The target is methionine--tRNA ligase from a member of the Microgenomates group; the sequence shown may be one domain of it.

Target sequence: MKKDPITFDQFTALDIRVGYIVDCQRVEGSEKLLLSTVDLGADYGTVTILSGIGPWFGPADLKGKKTAFLANLAPRPMMGHISQGMMLLVDAEDDTGKPLIMDLPSDSIPGQILR

Starting antibody Fv, each chain numbered sequentially from its first residue: VH: QVQLQESGAELVRPGASVKLSCKASGYTFTSLGMNWVKQRPGQGLEWIGNIFPVINYANYNQKFKDKATLTVDKSSNTAYIQLSSPTSEDSAVYYCTRLHDKIVYWGQGTTLTVSA VL: DIQLTQSPALMSASPGEKVTMTCSASSSLESVYWYQQKPRSSPKPWIYLTSNLASGVPARFSGSGSGTSYSLTISSMEAEDAATYYCQQAEDEVETFGGGTKLELK

The two are predicted to dock like this:
Amino acid sequence: MKKDPITFDQFTALDIRVGYIVDCQRVEGSEKLLLSTVDLGADYGTVTILSGIGPWFGPADLKGKKTAFLANLAPRPMMGHISQGMMLLVDAEDDTGKPLIMDLPSDSIPGQILR
Amino acid sequence: QVQLQESGAELVRPGASVKLSCKASGYTFTSLGMNWVKQRPGQGLEWIGNIFPVINYANYNQKFKDKATLTVDKSSNTAYIQLSSPTSEDSAVYYCTRLHDKIVYWGQGTTLTVSA
Amino acid sequence: DIQLTQSPALMSASPGEKVTMTCSASSSLESVYWYQQKPRSSPKPWIYLTSNLASGVPARFSGSGSGTSYSLTISSMEAEDAATYYCQQAEDEVETFGGGTKLELK
């Protein structure tokens, strides 16, 4: 289903940037949540981000990856932790529900803006 | 060991602002929050809100948004709840709690009495 | 907000009886926590993550459930089990407690 159009100003309000996953751990007591420590460049620094991909991925699958993040999402508490952004994922099209993690060019740098 | 030590019992007059404290020890924190819970005599448990020291972000139950202010002093690892314009409805035991490693830890509770 | 409804609000049981109380959620949860509270005492962690007994909790207690329906069961009531039991969800942005089930010795 196609979403309604947005304005250019609505799109430019999103801070989508390259993030590097410095560390990752499972959230104790949750089978769904992974807690990533993410370098979002000099202005955001290192933040914590919760992602509901634990059923399909472990910490070793995420640590060291560069992928895209929405950096300016309002903070959200989950399972006693605070999430300071959102990992952008390719949504599943099959019965497994498994999302895909985007690969970025090897020369991308944490904090670079996606536009 | 995670330990939560709350301030002692308070007796206040109606309208006199009051601030209760909860000192945490026994862990290093990056993204964990501190919760506050109210229990009136003979009543159930009400979640007031939580605060996340790493970014000084407080989140409230709508019922308490205009009554409670949550703050934190990271250097002393102490969380605070301030109650504005207390009434007899605010007389209760106030608990601090924290989810850590699958377990919810509880302070011993602070009894607040707002005199008539 | 995810509301938790505990049933029954009040119940009684004789020693040896099986006791079951429920906690219903307005939206699907991954898990719930249970607490035991006796008069003049703070709540004690009793069952964490739906089915795991906290340290020192007798084996006659069990917890189960998924989605929107959870329960606490005592296989054989003992006098010391008379207390109020609360369920809690701690996964949503706004955390909530159930209204409690007061269990009395008959």

Every structure here is computed, and every change in binding reflects how a structure prediction model scores the interface of that variant; nothing is measured.

## Trial 1

So, the light A90V/V94Q variant versus the running best, here the starting design: the variant is predicted to bind tighter. Both positions are in CDR-L3. Ala90 only grazes the target's Met79 and Gly80, whereas Val90 rests against Met79 and forms a backbone-to-backbone hydrogen bond with it. Glu91 gives up its own such bond to Met79, and heavy Ser31 loses one to the target's Ile82. Residue 94 has no steady contact in either form. The larger nonpolar side chain at 90 probably suits Met79, though the two changes are not separated. Both are carried forward.

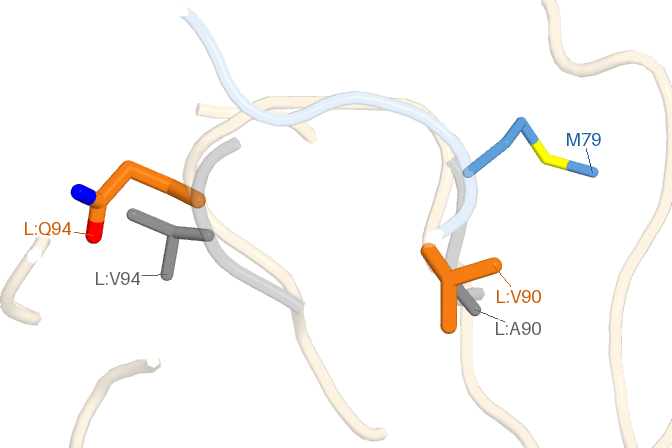
Light A90V and V94Q, with the old side chains in gray, the new ones in orange and the target's Met79 in blue. Here and below, any dashes link polar atoms that lie close in one sampled model; the description keeps to bonds found in a majority of the models.

## Trial 2

If the binder undergoes heavy I55M/Y57P, its complex with the target is predicted to form less readily. Both residues are in CDR-H2. Ile55 lies against the target's Pro75, Ile82 and Gln84, but Met55 keeps only Ile82. Tyr57 covers Pro75, Pro77 and Ile82, while Pro57 holds nothing steadily. Heavy Leu32, Gly33 and Asn59 also lose contacts, with His81, Gly80 and Pro77 respectively. Losing the broad aromatic ring at 57 is a likely part of the cost. The running best stays as it was.

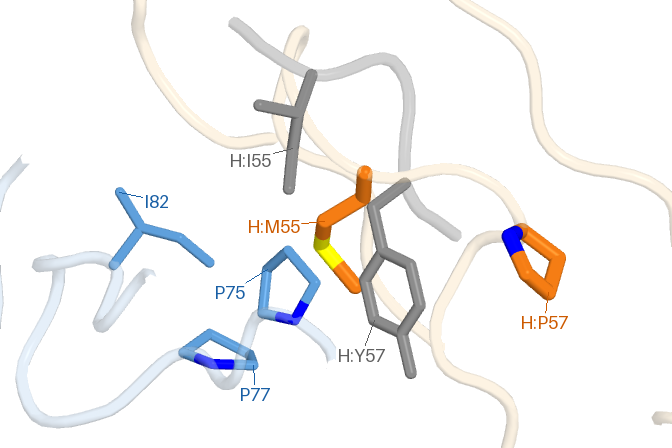
Heavy I55M and Y57P, with the old binder laid onto the new pose, near the target's Pro75, Pro77 and Ile82.

## Trial 3

In the heavy L99F/K102L variant, the binder's hold on the target is predicted to be much weaker. These CDR-H3 residues meet different surfaces: Leu99 sits against the target's Met79 and Gly80, and Lys102 against Glu28. The model does not place the variant reliably, so no new contacts can be read for Phe99 or Leu102. One plausible factor is that leucine at 102 cannot offer a positive charge to Glu28. The changes are dropped.

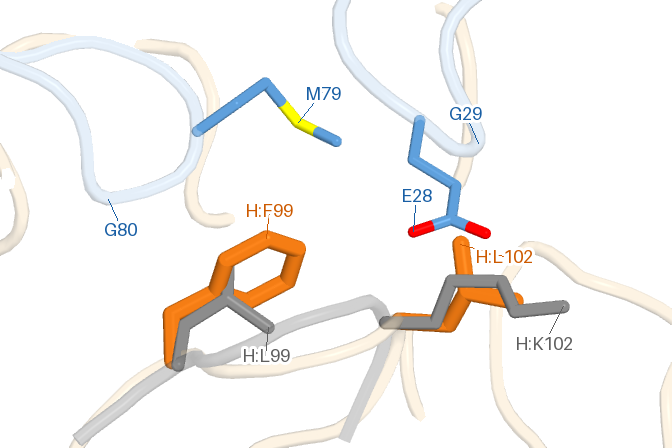
Heavy L99F and K102L, with the target's Glu28, Gly29, Met79 and Gly80.

## Trial 4

So, the heavy F52W/Y57W variant versus the running best: the variant is predicted to bind tighter. Both CDR-H2 residues keep their partners. Trp52, like Phe52, covers the target's Pro77, Gly80, His81 and Ile82; Trp57, like Tyr57, covers Pro75, Pro77 and Ile82. The gain comes despite lost contacts elsewhere: heavy Leu32 with His81, Gly33 with Gly80, and Ile55 with Gln84. The larger aromatic surface of tryptophan may explain it, but the trial does not show which change matters more. Both join the running best.

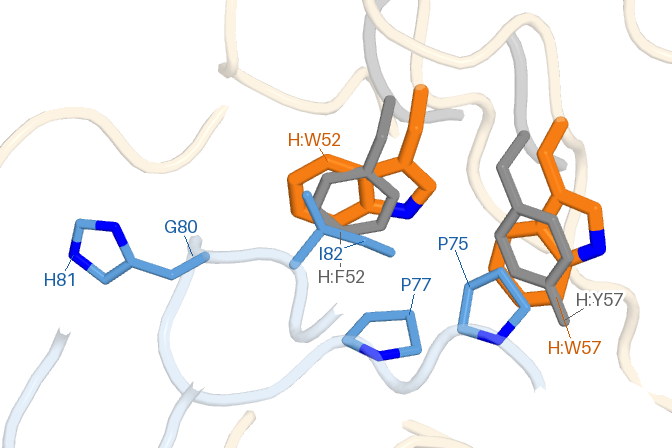
Heavy F52W and Y57W, with the target's Pro75, Pro77, Gly80, His81 and Ile82.

## Trial 5

If the binder undergoes light V90N/E91F/D92S, its complex with the target is predicted to form about as readily. In CDR-L3, Asn90 keeps both the contact and the backbone bond that Val90 has with the target's Met79. Phe91 reaches Met78 as well as Met79, where Glu91 touches only Met79. Residue 92 brushes Pro77 before and after. Meanwhile heavy Leu99 loses Met79 and Gly80, which may offset the new aromatic contact. The running best is kept without these changes.

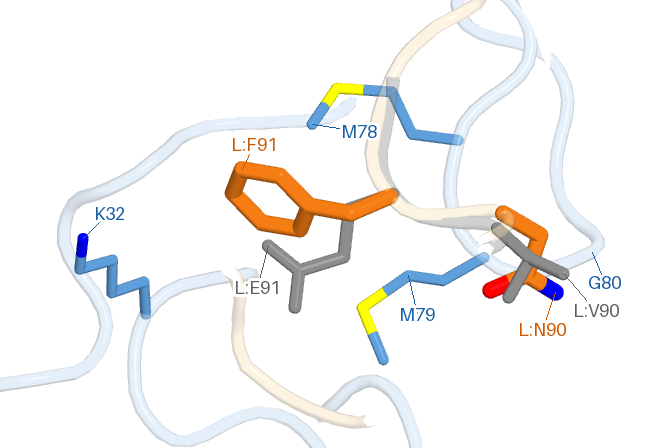
Light V90N and E91F, with the target's Lys32, Met78, Met79 and Gly80.

## Trial 6

In the heavy W52Q/W57M, light E91M variant, the binder's hold on the target is predicted to be much weaker. The two CDR-H2 tryptophans cover a patch running from the target's Pro75 and Pro77 to Gly80, His81 and Ile82, and light Glu91 lies against Met79. With all three replaced, the model finds no trustworthy placement, so the new side chains' contacts are unknown. Removing two large aromatic groups from a mostly nonpolar patch is a likely contributor. None of the changes is retained.

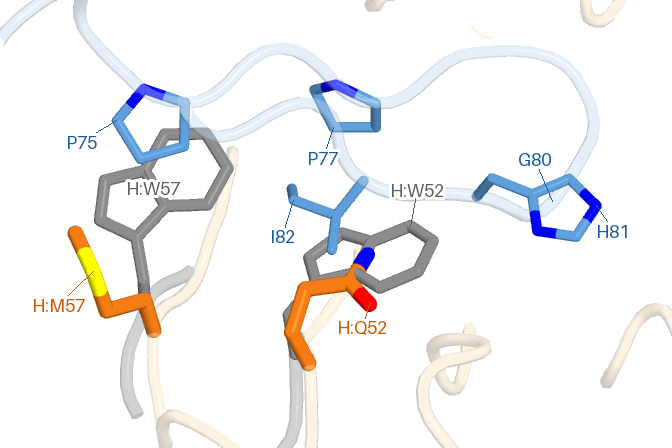
Heavy W52Q and W57M, with the variant laid onto the earlier design's pose, near the target's Pro75, Pro77, Gly80, His81 and Ile82.

## Trial 7

So, the heavy N56G, light V90I/E91F variant versus the running best: the variant is predicted to bind much weaker. The contacts do not account for this. Ile90 keeps Val90's contact and backbone bond with the target's Met79, and Phe91 again adds Met78. Heavy residue 56, in CDR-H2, touches nothing steadily in either form. Heavy Leu99 loses Met79, but heavy Asp101 also moves away from the like-charged Glu28, which should help if anything. The running best remains unchanged.

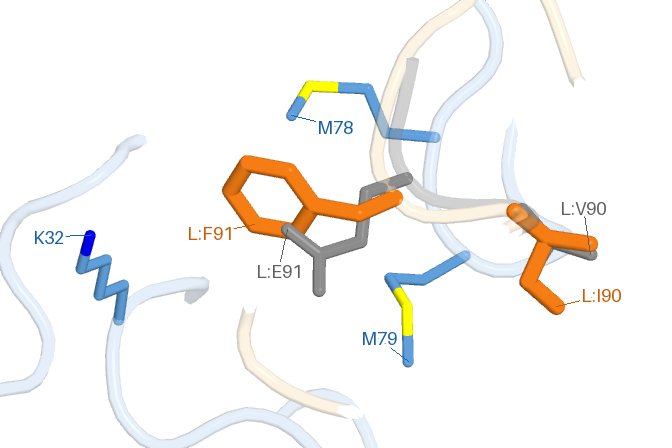
Light V90I and E91F, with the target's Lys32, Met78 and Met79.

## Trial 8

If the binder undergoes heavy K102Y, light L49Y, its complex with the target is predicted to form less readily. Lys102 pairs its positive charge with the target's Glu28; Tyr102 makes no steady contact. In CDR-L2, Leu49 touches only Gly29, while Tyr49 touches Glu28 and Gly29 and hydrogen-bonds to the backbone of Glu28. Heavy Leu99 also loses Met79. The lost charge pair probably outweighs what Tyr49 gains. The earlier residues stay.

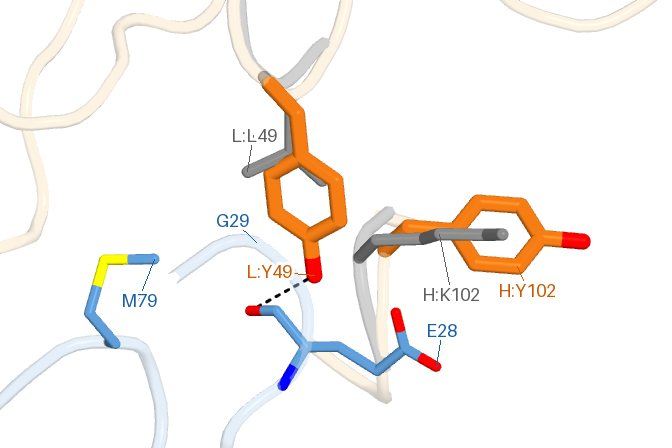
Heavy K102Y and light L49Y, with the target's Glu28, Gly29 and Met79.

## Trial 9

In the light S31T/E93D variant, the binder's hold on the target is predicted to be about unchanged. Ser31, in CDR-L1, barely meets the target's Met79, and Thr31 settles against it. In CDR-L3, Glu93 skims Pro75, Arg76 and Pro77, whereas Asp93 makes firmer contact with Arg76 alone. Both changes are modest in size and Asp93 keeps the negative charge, which fits the small effect. Neither is carried forward.

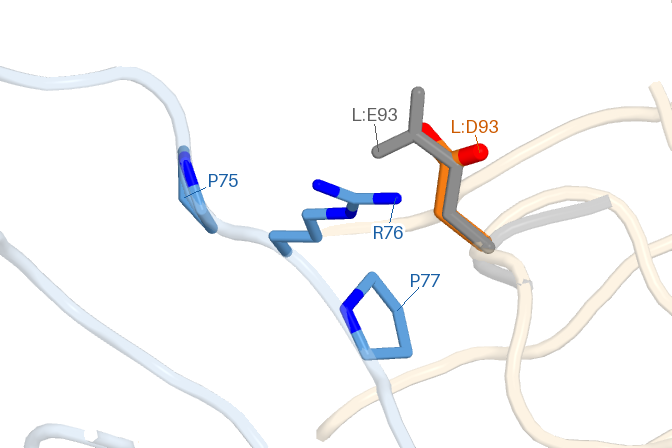
Light E93D, with the target's Pro75, Arg76 and Pro77.

## Trial 10

So, the light S31V/V90N/E93A variant versus the running best: the variant is predicted to bind tighter. Val31 rests against the target's Gly29, where Ser31 had only a faint contact with Met79. Asn90 preserves the contact and backbone bond with Met79. Ala93 grazes Arg76 and Pro77, much as Glu93 did, and heavy Leu99 loses its firm contacts with Met79 and Gly80. The nonpolar Val31 may help, but the contacts only partly explain the gain. All three changes enter the running best.

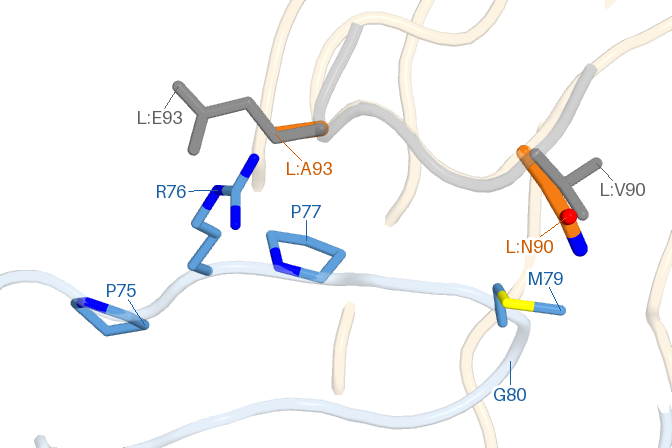
Light V90N and E93A, with the target's Pro75, Arg76, Pro77, Met79 and Gly80.

## Trial 11

If the binder undergoes heavy V54F, light E30S, its complex with the target is predicted to form less readily. In CDR-L1, light Glu30 hydrogen-bonds to the target's Ser30 and to the backbone of Glu31 and Lys32, and touches the Ser30 and Lys32 side chains. Its serine replacement meets only Met79. Heavy residue 54 goes from a faint contact with Ile82 to none. Light Ala93 gains a contact and a backbone bond with Pro77, but light Leu49 and Glu91 lose theirs with Gly29 and Met79. The short, uncharged serine probably cannot replace glutamate beside Lys32. The running best stands.

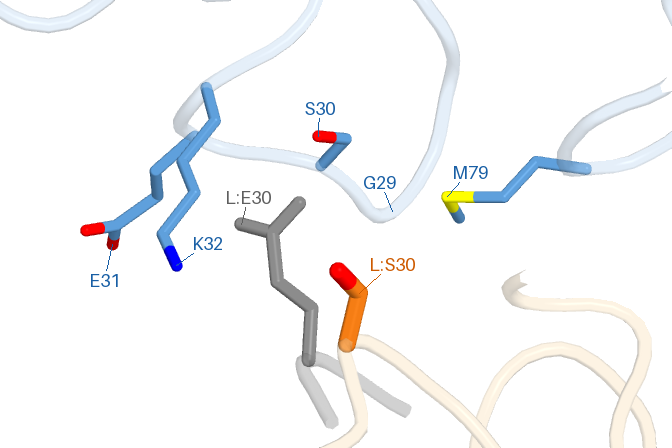
Light E30S, with the target's Gly29, Ser30, Glu31, Lys32 and Met79.

## Trial 12

In the heavy K102N, light L49V variant, the binder's hold on the target is predicted to be weaker. Asn102 still touches the target's Glu28 and hydrogen-bonds to it, and Val49 still touches Gly29, as Leu49 does. Partners are therefore kept while the chemistry shifts: asparagine lacks lysine's positive charge, a likely disadvantage facing Glu28. The smaller valine could also contribute. Lys102 and Leu49 remain.

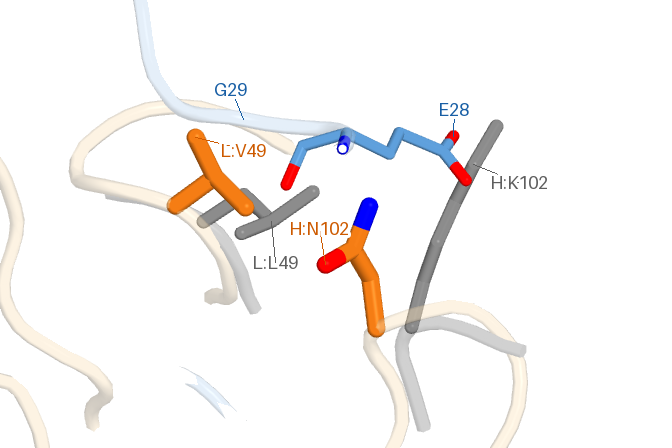
Heavy K102N and light L49V, with the target's Glu28 and Gly29.

## Trial 13

So, the light L49T/N90P/A93L variant versus the running best: the variant is predicted to bind much weaker. Its contacts suggest no such drop. Thr49 keeps the target's Gly29, Pro90 keeps the contact and backbone bond with Met79, and Leu93 gains firm contact with Pro77. Heavy Leu99 regains Met79 and Gly80, and light Val31 adds Met79; only heavy Asn59 loses Pro77. The cause is left open, and the changes are set aside.

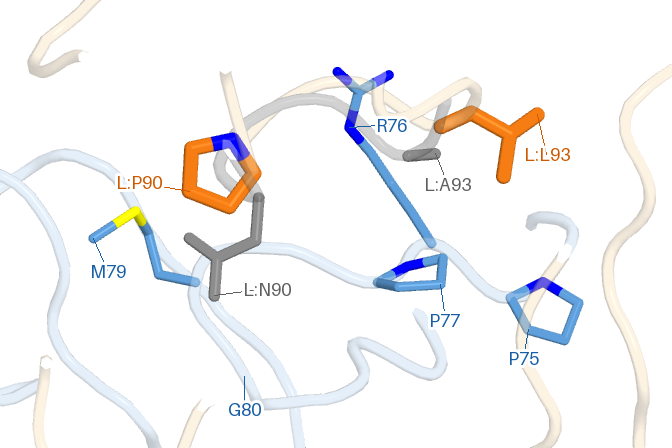
Light N90P and A93L, with the target's Pro75, Arg76, Pro77, Met79 and Gly80.

## Trial 14

If the binder undergoes heavy W52G/L99F, light D92N, its complex with the target is predicted to form far less readily. Gly52 gives up all of Trp52's contacts with the target's Pro77, Gly80, His81 and Ile82. Trp57 shifts too, losing Pro77 and Ile82 and gaining Ala74, and Ile55 loses Ile82. Phe99 rests on Gly80, while Asn92 loses the charge pair between Asp92 and Arg76. Having no side chain at 52 is probably a major part of the loss. The running best is unaltered.

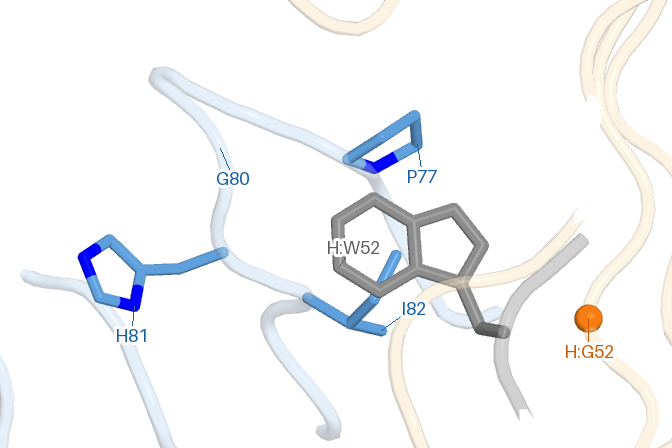
Heavy W52G, with the target's Pro77, Gly80, His81 and Ile82.

## Trial 15

In the heavy W52Y, light E30N variant, the binder's hold on the target is predicted to be weaker. Tyr52 keeps the target's Pro77 and Ile82 and hydrogen-bonds to the backbone of Gly80, but loses His81. Asn30 touches Ser30 and Met79 without Glu30's hydrogen bonds. Heavy Ser31 gains contacts with Thr48, His81 and Ile82; heavy Asn59, light Leu49 and light Glu91 each lose one. Less aromatic surface at 52 and no negative charge at 30 both plausibly count against it. Trp52 and Glu30 stay.

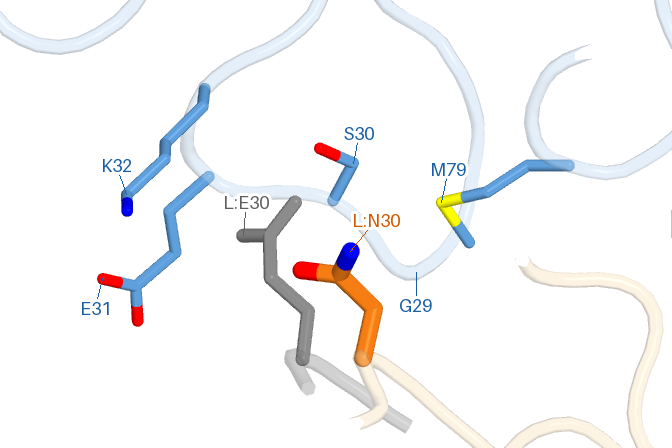
Light E30N, with the target's Gly29, Ser30, Glu31, Lys32 and Met79.

## Trial 16

So, the heavy L99R, light E91I variant versus the running best: the variant is predicted to bind much weaker. Leu99 lightly touches the target's Met79 and Gly80; Arg99 retains only a slight contact with Met79. Ile91 still lies against Met79 but lacks the charge pair that Glu91 forms with Lys32. Placing a charged arginine beside nonpolar Met79 is a plausible problem, though the two changes are not separated. Neither is kept.

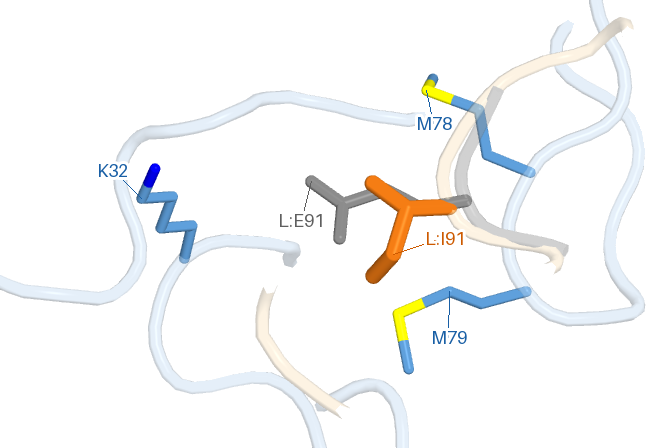
Light E91I, with the target's Lys32, Met78 and Met79.

## Trial 17

If the binder undergoes heavy L32G, light E91F/D92S, its complex with the target is predicted to form more readily. Phe91 lies against the target's Met78 and Met79, giving up Glu91's charge pair with Lys32. Ser92 brushes Pro77 and no longer pairs with Arg76 as Asp92 does. Heavy residue 32, in CDR-H1, has no steady contact before or after. Aromatic contact with two methionines may outweigh the lost charge pairs, but L32G could also matter. All three changes are adopted.

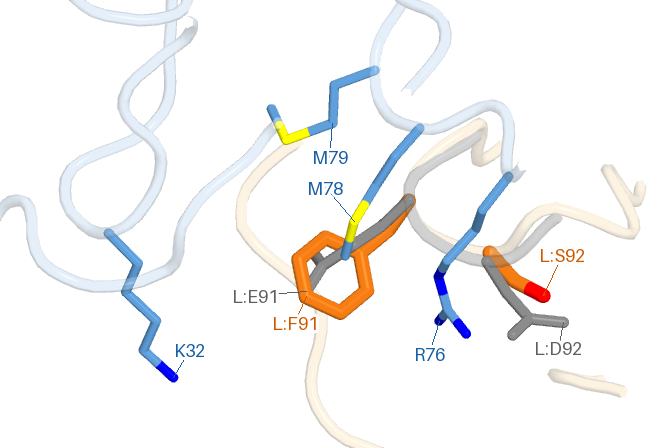
Light E91F and D92S, with the target's Lys32, Arg76, Met78 and Met79.

## Final design

The overall best is the design from trial 17, predicted to bind far better than the start. It differs by heavy L32G/F52W/Y57W and light S31V/A90N/E91F/D92S/E93A/V94Q.

Final Fv: VH: QVQLQESGAELVRPGASVKLSCKASGYTFTSGGMNWVKQRPGQGLEWIGNIWPVINWANYNQKFKDKATLTVDKSSNTAYIQLSSPTSEDSAVYYCTRLHDKIVYWGQGTTLTVSA VL: DIQLTQSPALMSASPGEKVTMTCSASSSLEVVYWYQQKPRSSPKPWIYLTSNLASGVPARFSGSGSGTSYSLTISSMEAEDAATYYCQQNFSAQETFGGGTKLELK

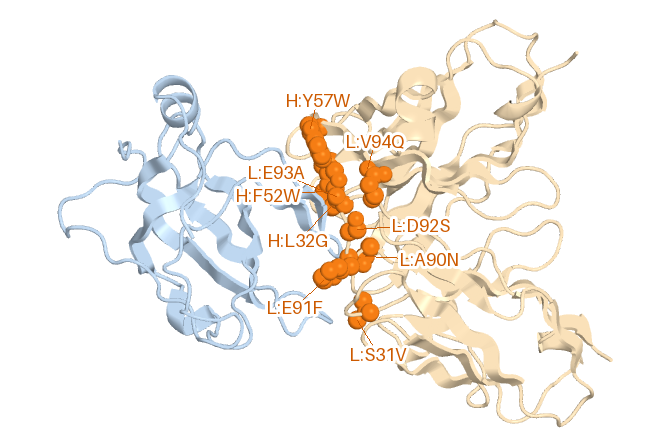
The whole final complex, with the target in pale blue, the binder in pale orange and the side chains that differ from the start as orange spheres.

## What this target wants from a binder

The predictions favor large aromatic side chains at heavy 52 and 57, over the target's Pro75, Pro77, Gly80, His81 and Ile82. Tryptophan at both is the best pairing seen; glycine, glutamine or tyrosine at 52, and proline or methionine at 57, appear only in weaker variants. Ile55 and Asn59 support this patch.

Charge matters at the edges. Heavy Lys102 suits the target's Glu28, and leucine, tyrosine and asparagine there all accompany losses. Light Glu30 suits Ser30, Glu31 and Lys32, and neither serine nor asparagine replaces it successfully. Each of these swaps came with another change, so the evidence is consistent rather than isolated.

Around Met78 and Met79, the predictions favor nonpolar or aromatic contact. Light Phe91 is in the final design, yet it also appears in a neutral variant and a much weaker one, so its value depends on its companions. Light 90 accepts valine or asparagine, both with the backbone bond to Met79; isoleucine and proline keep that bond in variants that fare much worse. Heavy Leu99 is best left alone, since phenylalanine and arginine there occur only in large losses.

Light Val31 and Leu49 sit by Gly29, and no replacement of Leu49 tried here is in a better variant. Light 93 works as alanine, while leucine appears in a large loss. A longer list of contacts is not sufficient by itself: some variants keep or gain contacts and are still predicted to bind much weaker.